# Reshaping a nanobody against a Bradymonadaceae ferredoxin

We begin with a nanobody that has no settled way of sitting on its target, a ferredoxin from Bradymonadaceae. Every structure and binding outcome here is a computed prediction, not a measurement.

Here is the target: MTSIDDSCSTIAENHCANCYSCAATVDGVTGAELCDVPSADGASENGCVDFLTEQCEREARTMQDPFGDLDQCEAALDDETCDGLVEREALDRPSAPERCERFL

And here is our starting binder: EVQLVESGGGLVQAGGSLRLSCVASGILVGEVSLAWYRQPPGNERDWVATIKGGRLYYADSVKGRFTVSRDNAKNTLYLQMNSLEPEDTATYYCWDVTNKIWGQGTLVTVSS

Computed backbone of the complex, before any changes:
Amino acid sequence: MTSIDDSCSTIAENHCANCYSCAATVDGVTGAELCDVPSADGASENGCVDFLTEQCEREARTMQDPFGDLDQCEAALDDETCDGLVEREALDRPSAPERCERFL
Amino acid sequence: EVQLVESGGGLVQAGGSLRLSCVASGILVGEVSLAWYRQPPGNERDWVATIKGGRLYYADSVKGRFTVSRDNAKNTLYLQMNSLEPEDTATYYCWDVTNKIWGQGTLVTVSS
Repeated sequence: MTSIDDSCSTIAENHCANCYSCAATVDGVTGAELCDVPSADGASENGCVDFLTEQCEREARTMQDPFGDLDQCEAALDDETCDGLVEREALDRPSAPERCERFL
Repeated sequence: EVQLVESGGGLVQAGGSLRLSCVASGILVGEVSLAWYRQPPGNERDWVATIKGGRLYYADSVKGRFTVSRDNAKNTLYLQMNSLEPEDTATYYCWDVTNKIWGQGTLVTVSS
């Protein structure tokens, strides 16, 4: 059985991993920038994960039934590419896939 | 009114090079974010590259082969395409990110 805390840490880990690996593909862009995480929290990938996990948990706990939306977000992150992340950064769009925007 | 007009497309053999132009009017190319997209036959538009301020962004499939640039005096955005592959065959579009205006497109066909 998956809890809110487990789901949020999973999507935060996946999103932060994508951001920090993809940041290497663009000169002068940090993982924190790609994940929309404050620079202080995003000094490391672990800081990114901690920040986004807590943010996700706060939002998910306000919802009557968050698990469907959390599952959709996780699936979208599994399909994420560096092109998607970098395109959204280049266009000043939210860093997370649409299905994840309320959590991340 | 903002208008973007692409040109420079054509038929080229694999391994070849081509430079696309996007001439803008109604905006200054140095003051807006501009992007190149491409639409392969029968498929959706894919992002190719963006120039935003002093930063250049490229899709993984074109990185190292394509270069975006602009000439403010000519109010023109360029896409230099090198080491072309058949998979690069598409209609290429210029996109004004700021004003959300598409160009008409220019067809690039890469033969093997």

Numbering runs sequentially along each chain, with no antibody scheme. At each step, a script makes substitutions in the running best, and we compare the result with that design.

## Step 1: T50G and L56F

Provided T50G and L56F are present, the binder's predicted hold on the target stays about the same. Both lie in the binder's CDR2 loop, where one removes a side chain and the other adds an aromatic ring. Neither design has a reliable placement to interpret, and we keep the start.

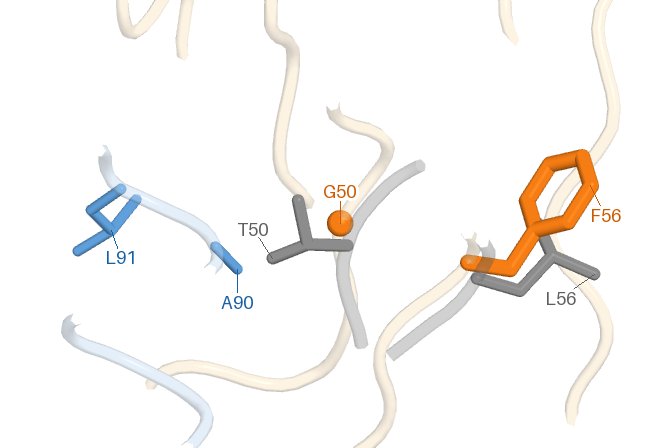
T50G and L56F, with old side chains in gray, new ones in orange, and target Ala90 and Leu91 in blue. These views use one predicted model apiece and draw its polar contacts as dashes; the discussion ignores those that don't recur across predictions.

## Step 2: Y57I and Y58E

If you make Y57I and Y58E, predicted binding goes down. Two CDR2 aromatics give way to a branched hydrocarbon and an acid. With the pose still uncertain, we cannot trace the loss to either, and both are dropped.

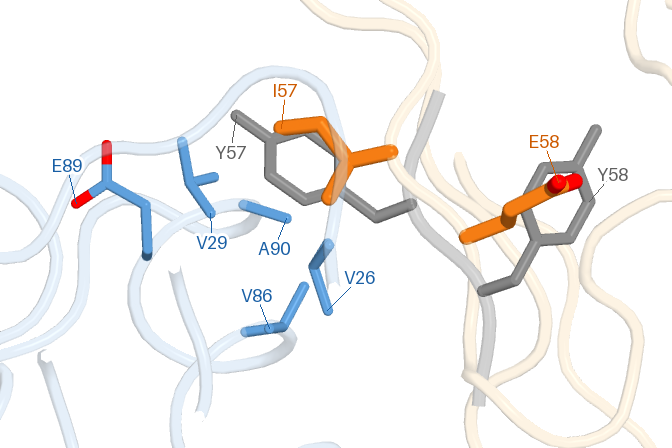
Y57I and Y58E with target Val26, Val29, Val86, Glu89 and Ala90.

## Step 3: Y57F

We evaluate Y57F for its effect on binding, and the computed call is neutral. The ring stays and only its hydroxyl goes. The binder still finds no definite seat, so the start remains our running best.

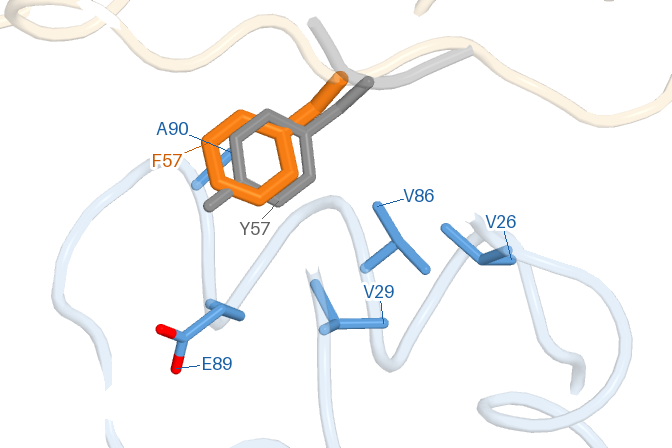
Y57F with target Val26, Val29, Val86, Glu89 and Ala90.

## Step 4: R55Y and Y57M

Relative to the running best, R55Y with Y57M is predicted to disfavor complex formation. CDR2 trades a positive charge for a ring, and another ring for a flexible chain. No dependable contacts explain the result, and we discard the pair.

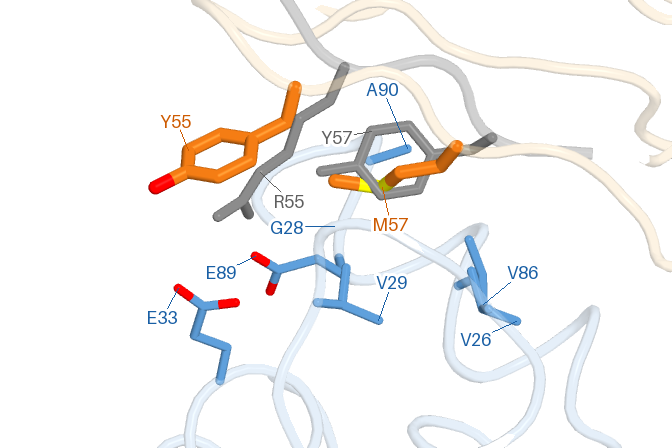
R55Y and Y57M with target residues including Val29, Glu33, Val86 and Glu89.

## Step 5: L56I and Y57E

On the matter of L56I and Y57E, modelled binding suffers. The first is conservative, while the second replaces an aromatic with an acid. The acid is the bigger chemical change, but without a trustworthy pose or separate tests we cannot blame it. Neither is kept.

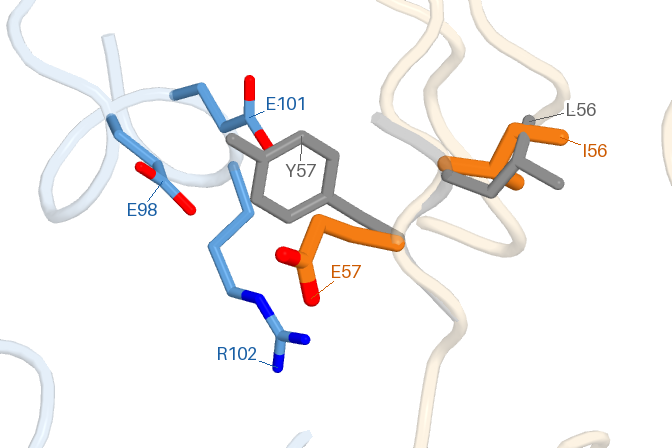
L56I and Y57E, with the old binder laid onto the new pose, beside target Glu98, Glu101 and Arg102.

## Step 6: K52E and R55L

Provided K52E and R55L are present, the binder's hold is expected to loosen. CDR2 loses two positive charges and gains a negative one. Its placement remains too uncertain to offer a reason, and we stay with the start.

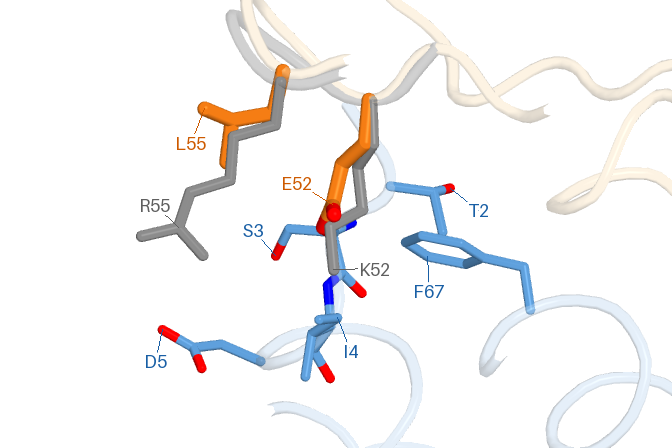
K52E and R55L, with the old binder laid onto the new pose, beside target Thr2, Ser3, Ile4, Asp5 and Phe67.

## Step 7: K52N

If you make K52N, predicted binding goes up, and we now have a pose we can read. In CDR2, the binder's Asn52 hydrogen-bonds to the backbone of target Ala90, near the end of a helix, and to Asp92 in the loop beyond. A short amide can both donate and accept hydrogen bonds, and plausibly fits this corner better than a long lysine. We carry K52N forward.

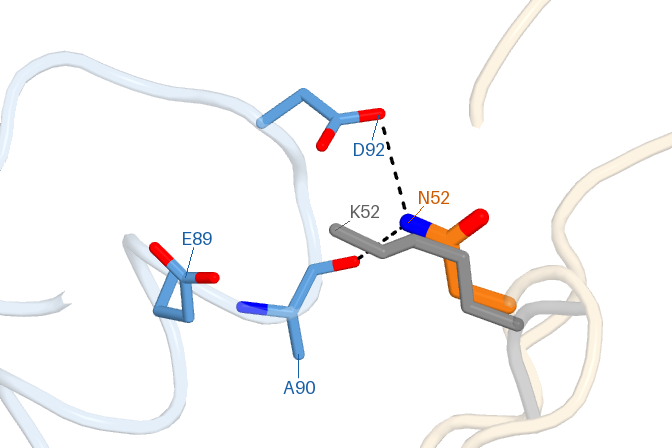
K52N with target Glu89, Ala90 and Asp92.

## Step 8: Y57F and V97A

We evaluate Y57F with V97A, and the computed call is strongly favorable. The binder's Tyr57 lies against target Val26, Val86, Glu89 and Ala90, whereas Phe57 meets Val29, Val86 and Ala90, a wholly nonpolar set that should suit a ring without a hydroxyl. In CDR3, Val97 rests against target Leu91, which Ala97 only grazes.

Elsewhere, binder Thr50 gains contact with Leu91, binder Arg55 leaves target Val29, and binder Lys63 loses its hydrogen bond to the backbone of target Thr25. Y57F alone is neutral in step 3, but that design lacks Asn52, so we cannot divide the credit. Both substitutions stay.

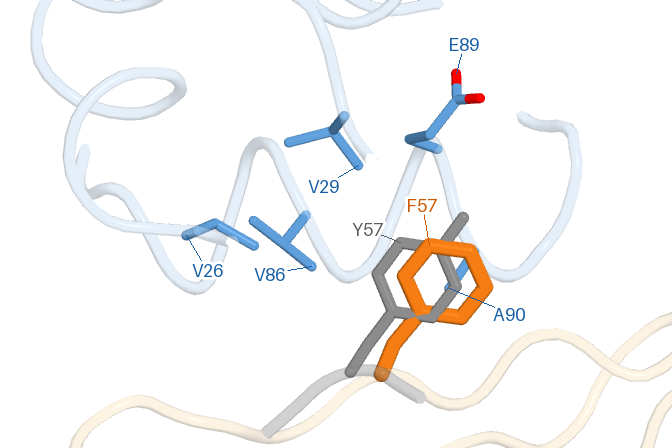
Y57F with target Val26, Val29, Val86, Glu89 and Ala90.

## Step 9: A35L

Relative to the running best, A35L is predicted to strongly disfavor complex formation. Ala35, in the binder's CDR1, just brushes target Leu91. With leucine there, the binder no longer has a reliable pose at all. The likely reading is that this position has no room for a larger side chain. We keep alanine.

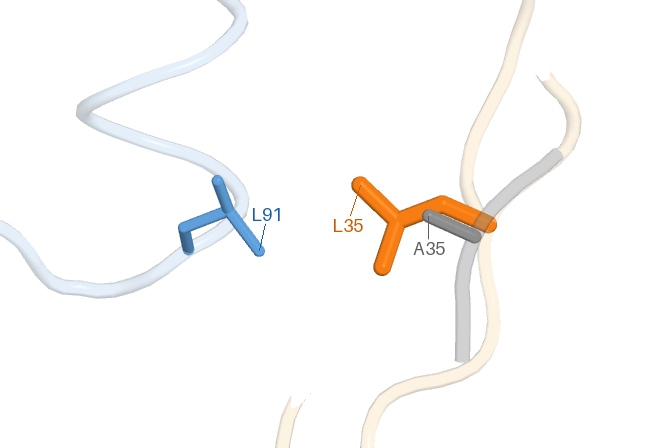
A35L with target Leu91.

## Step 10: E31D and N52R

As for E31D with N52R, modelled binding suffers. Binder position 31, in CDR1, makes no lasting contact with either acid in place. Arg52 gives up asparagine's hydrogen bonds for salt bridges to target Glu89 and Asp92, a hydrogen bond to the Glu89 backbone and packing against Ala90. Those pairings look attractive, yet the design falls behind, and we keep neither substitution.

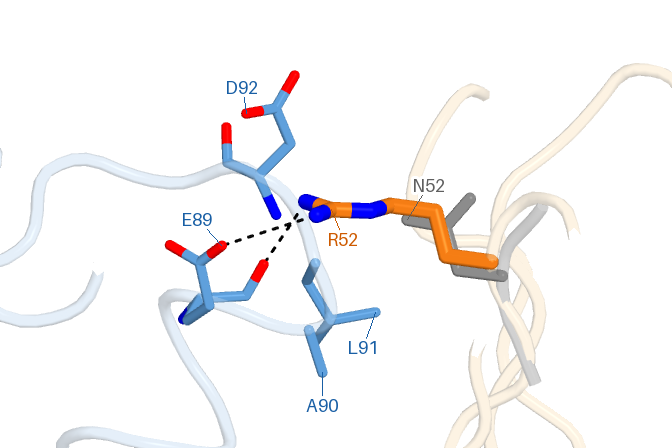
N52R with target Glu89, Ala90, Leu91 and Asp92.

## Step 11: N52R

With N52R alone present, the binder's hold is expected to loosen. Arg52 hydrogen-bonds to the backbones of target Glu89 and Ala90, leans on Ala90 and forms a salt bridge with Glu89, but the bond to Asp92 is gone. Since arginine falls short with or without an Asp92 contact, I infer that compact fit matters more here than charge. Asn52 stays.

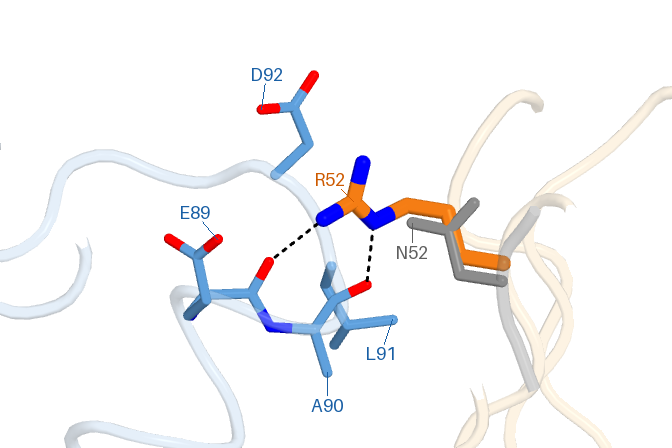
N52R with target Glu89, Ala90, Leu91 and Asp92.

## Step 12: A59H

If you make A59H, predicted binding goes down. Ala59, in the binder's CDR2, hardly reaches Asp83 on the target helix, while histidine sits against it and forms a hydrogen bond. These added contacts do not explain the loss, and we set histidine aside.

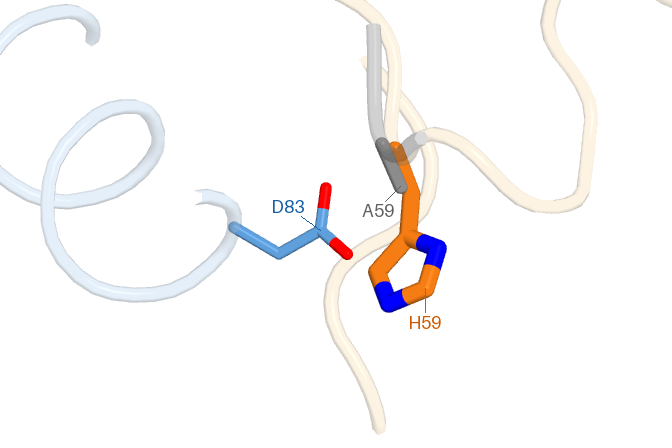
A59H with target Asp83.

## Step 13: S33L and A59R

We evaluate S33L with A59R, and the computed call is favorable. In CDR1, Ser33 only skims target Ala90 and Leu91, whereas Leu33 nestles against Leu91, which the binder's framework Tyr37 now also contacts. Arg59 turns alanine's glancing contact with target Asp83 into packing and a salt bridge. Covering a leucine and pairing with an acid could each help, but we cannot separate them. Both go forward.

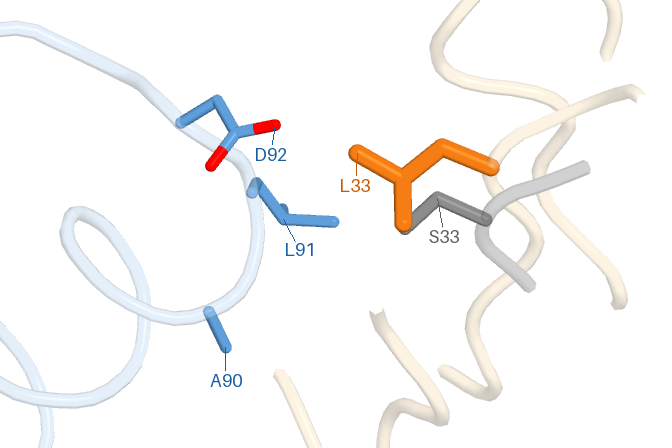
S33L with target Ala90, Leu91 and Asp92.

## Step 14: T50I

Relative to the running best, T50I seems to leave predicted complex formation unaffected. Binder Thr50 rests on target Ala90, and the larger, nonpolar isoleucine also reaches Glu87 and Leu91. Binder Trp47 gains packing with target Asp83 and a hydrogen bond to its backbone.

However, binder Tyr37 loses its packing with Glu87 and Leu91, and binder Asp46 comes close to the like-charged Glu87. Gains and losses may cancel. We keep threonine.

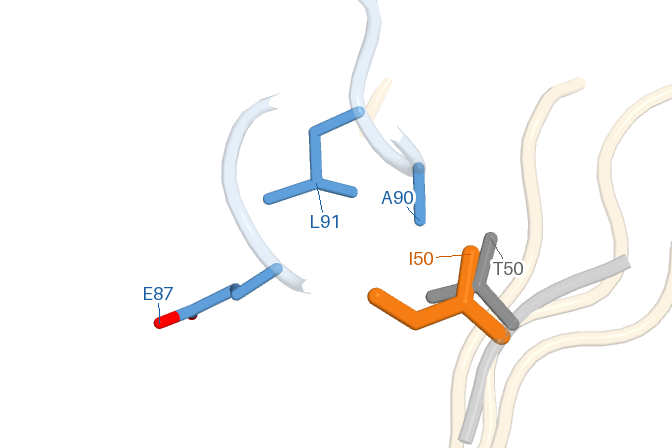
T50I with target Glu87, Ala90 and Leu91.

## Step 15: R55Q and F57L

On the matter of R55Q and F57L, modelled binding suffers. Binder Gln55 preserves arginine's hydrogen bond to the backbone of target Gly28 but loses the salt bridges to Glu33 and Glu89. Binder Leu57 keeps target Val86 and Ala90 but misses Val29, while binder Trp47 picks up Ala90. Losing the charge, the ring or both could be responsible. We drop the pair.

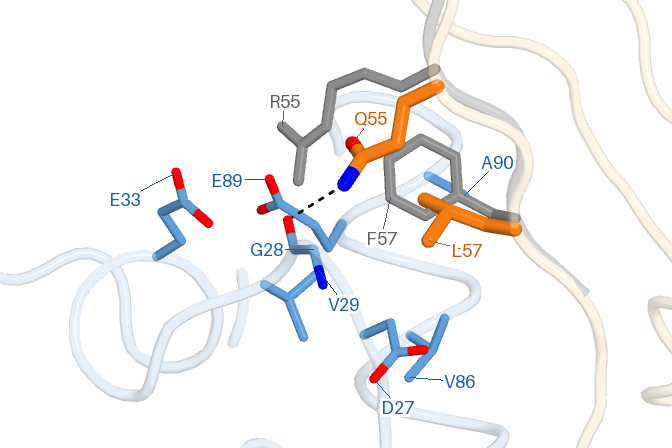
R55Q and F57L with target residues including Gly28, Val29, Glu33, Val86, Glu89 and Ala90.

## Step 16: L33P and R59A

Provided L33P and R59A are present, the binder's predicted hold stays about level. Pro33 makes only faint contact with target Ala90, Leu91 and Asp92, and Ala59 gives up the salt bridge to target Asp83. Binder Ala97 gains packing against Leu91 as Tyr37 loses it. That rearrangement may compensate, though the contacts do not fully explain the tie. Leu33 and Arg59 appear replaceable as a pair, but remain in the running best.

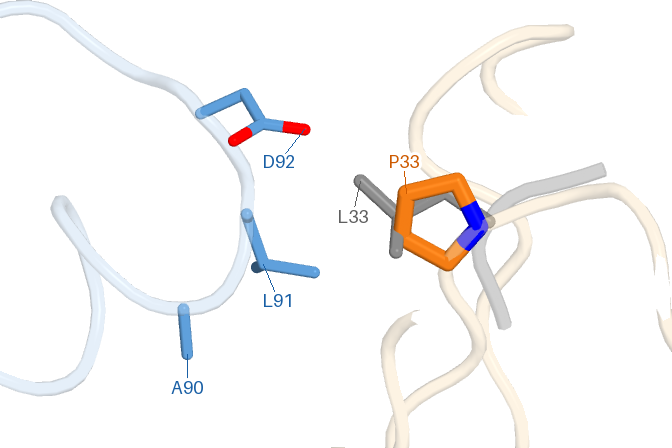
L33P with target Ala90, Leu91 and Asp92.

## Step 17: F57M

If you make F57M, predicted binding goes down. Like leucine, methionine keeps target Val86 and Ala90 but loses Val29, and binder Trp47 again gains Ala90. This time position 57 changes alone, which suggests that a broad, rigid ring suits the patch better than a flexible chain. Phe57 stays.

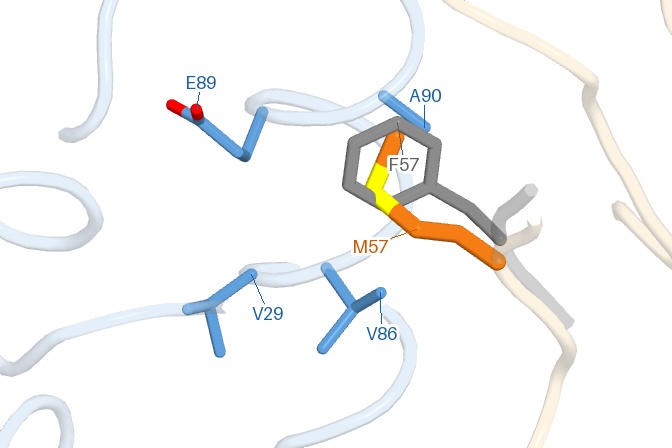
F57M with target Val29, Val86, Glu89 and Ala90.

## Step 18: A97E

We evaluate A97E, and the computed call is favorable. Where the binder's Ala97 scarcely meets target Leu91, Glu97 lies along both Leu91 and Arg93 and forms a salt bridge with the arginine. Its methylene groups offer packing surface and its tip a complementary charge, which apparently outweighs binder Tyr37 losing contact with Leu91. We keep A97E.

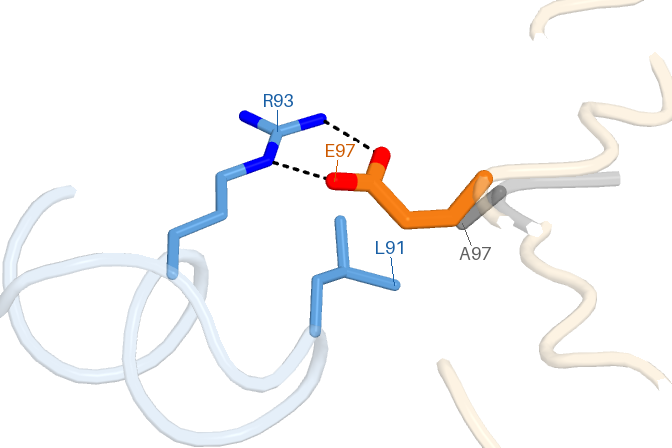
A97E with target Leu91 and Arg93.

## The design with S33L, K52N, Y57F, A59R and V97E

The design from step 18 is our overall best. It is predicted to bind far better than the start, through a confidently modelled interface.

Here is its sequence: EVQLVESGGGLVQAGGSLRLSCVASGILVGEVLLAWYRQPPGNERDWVATINGGRLFYRDSVKGRFTVSRDNAKNTLYLQMNSLEPEDTATYYCWDETNKIWGQGTLVTVSS

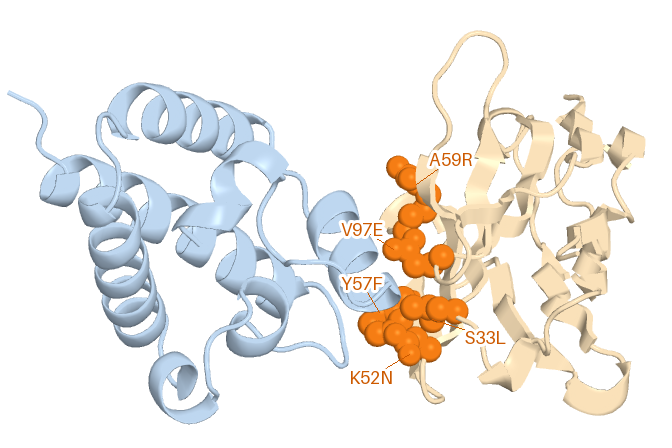
The whole final complex, with the target in pale blue, the binder in pale orange and side chains that differ from the start as orange spheres.

## What this target wants from a binder

The predictions favor a binder that covers the nonpolar face of one target helix, at Val86, Ala90 and Leu91, and answers the charges around it. On that face, they favor phenylalanine at binder position 57, over Val86 and Ala90. Its Val29 contact is absent from the final model, so that contact seems dispensable. Binder Thr50 and Leu33 cover Leu91, with some latitude: isoleucine is tolerated at 50, as is proline at 33 alongside alanine at 59.

Around the edge, they favor a compact asparagine at 52 for the target's Ala90 backbone and Asp92, and glutamate at 97 for target Arg93. Binder Arg55 pairs with target Glu33 and Glu89, and binder Arg59 with Asp83, although neither arginine is tested alone. The framework contributes too: Tyr37 hydrogen-bonds to target Glu87 and Arg93, Trp47 lies against Val86 and Glu87, and the Asp60 backbone hydrogen-bonds to Asp83.

The predictions argue most strongly against leucine's bulk at 35, and also against arginine at 52, methionine at 57, histidine at 59, and giving up Arg55 and Phe57 together. They appear to favor a side chain that fits its place over one that simply makes more contacts.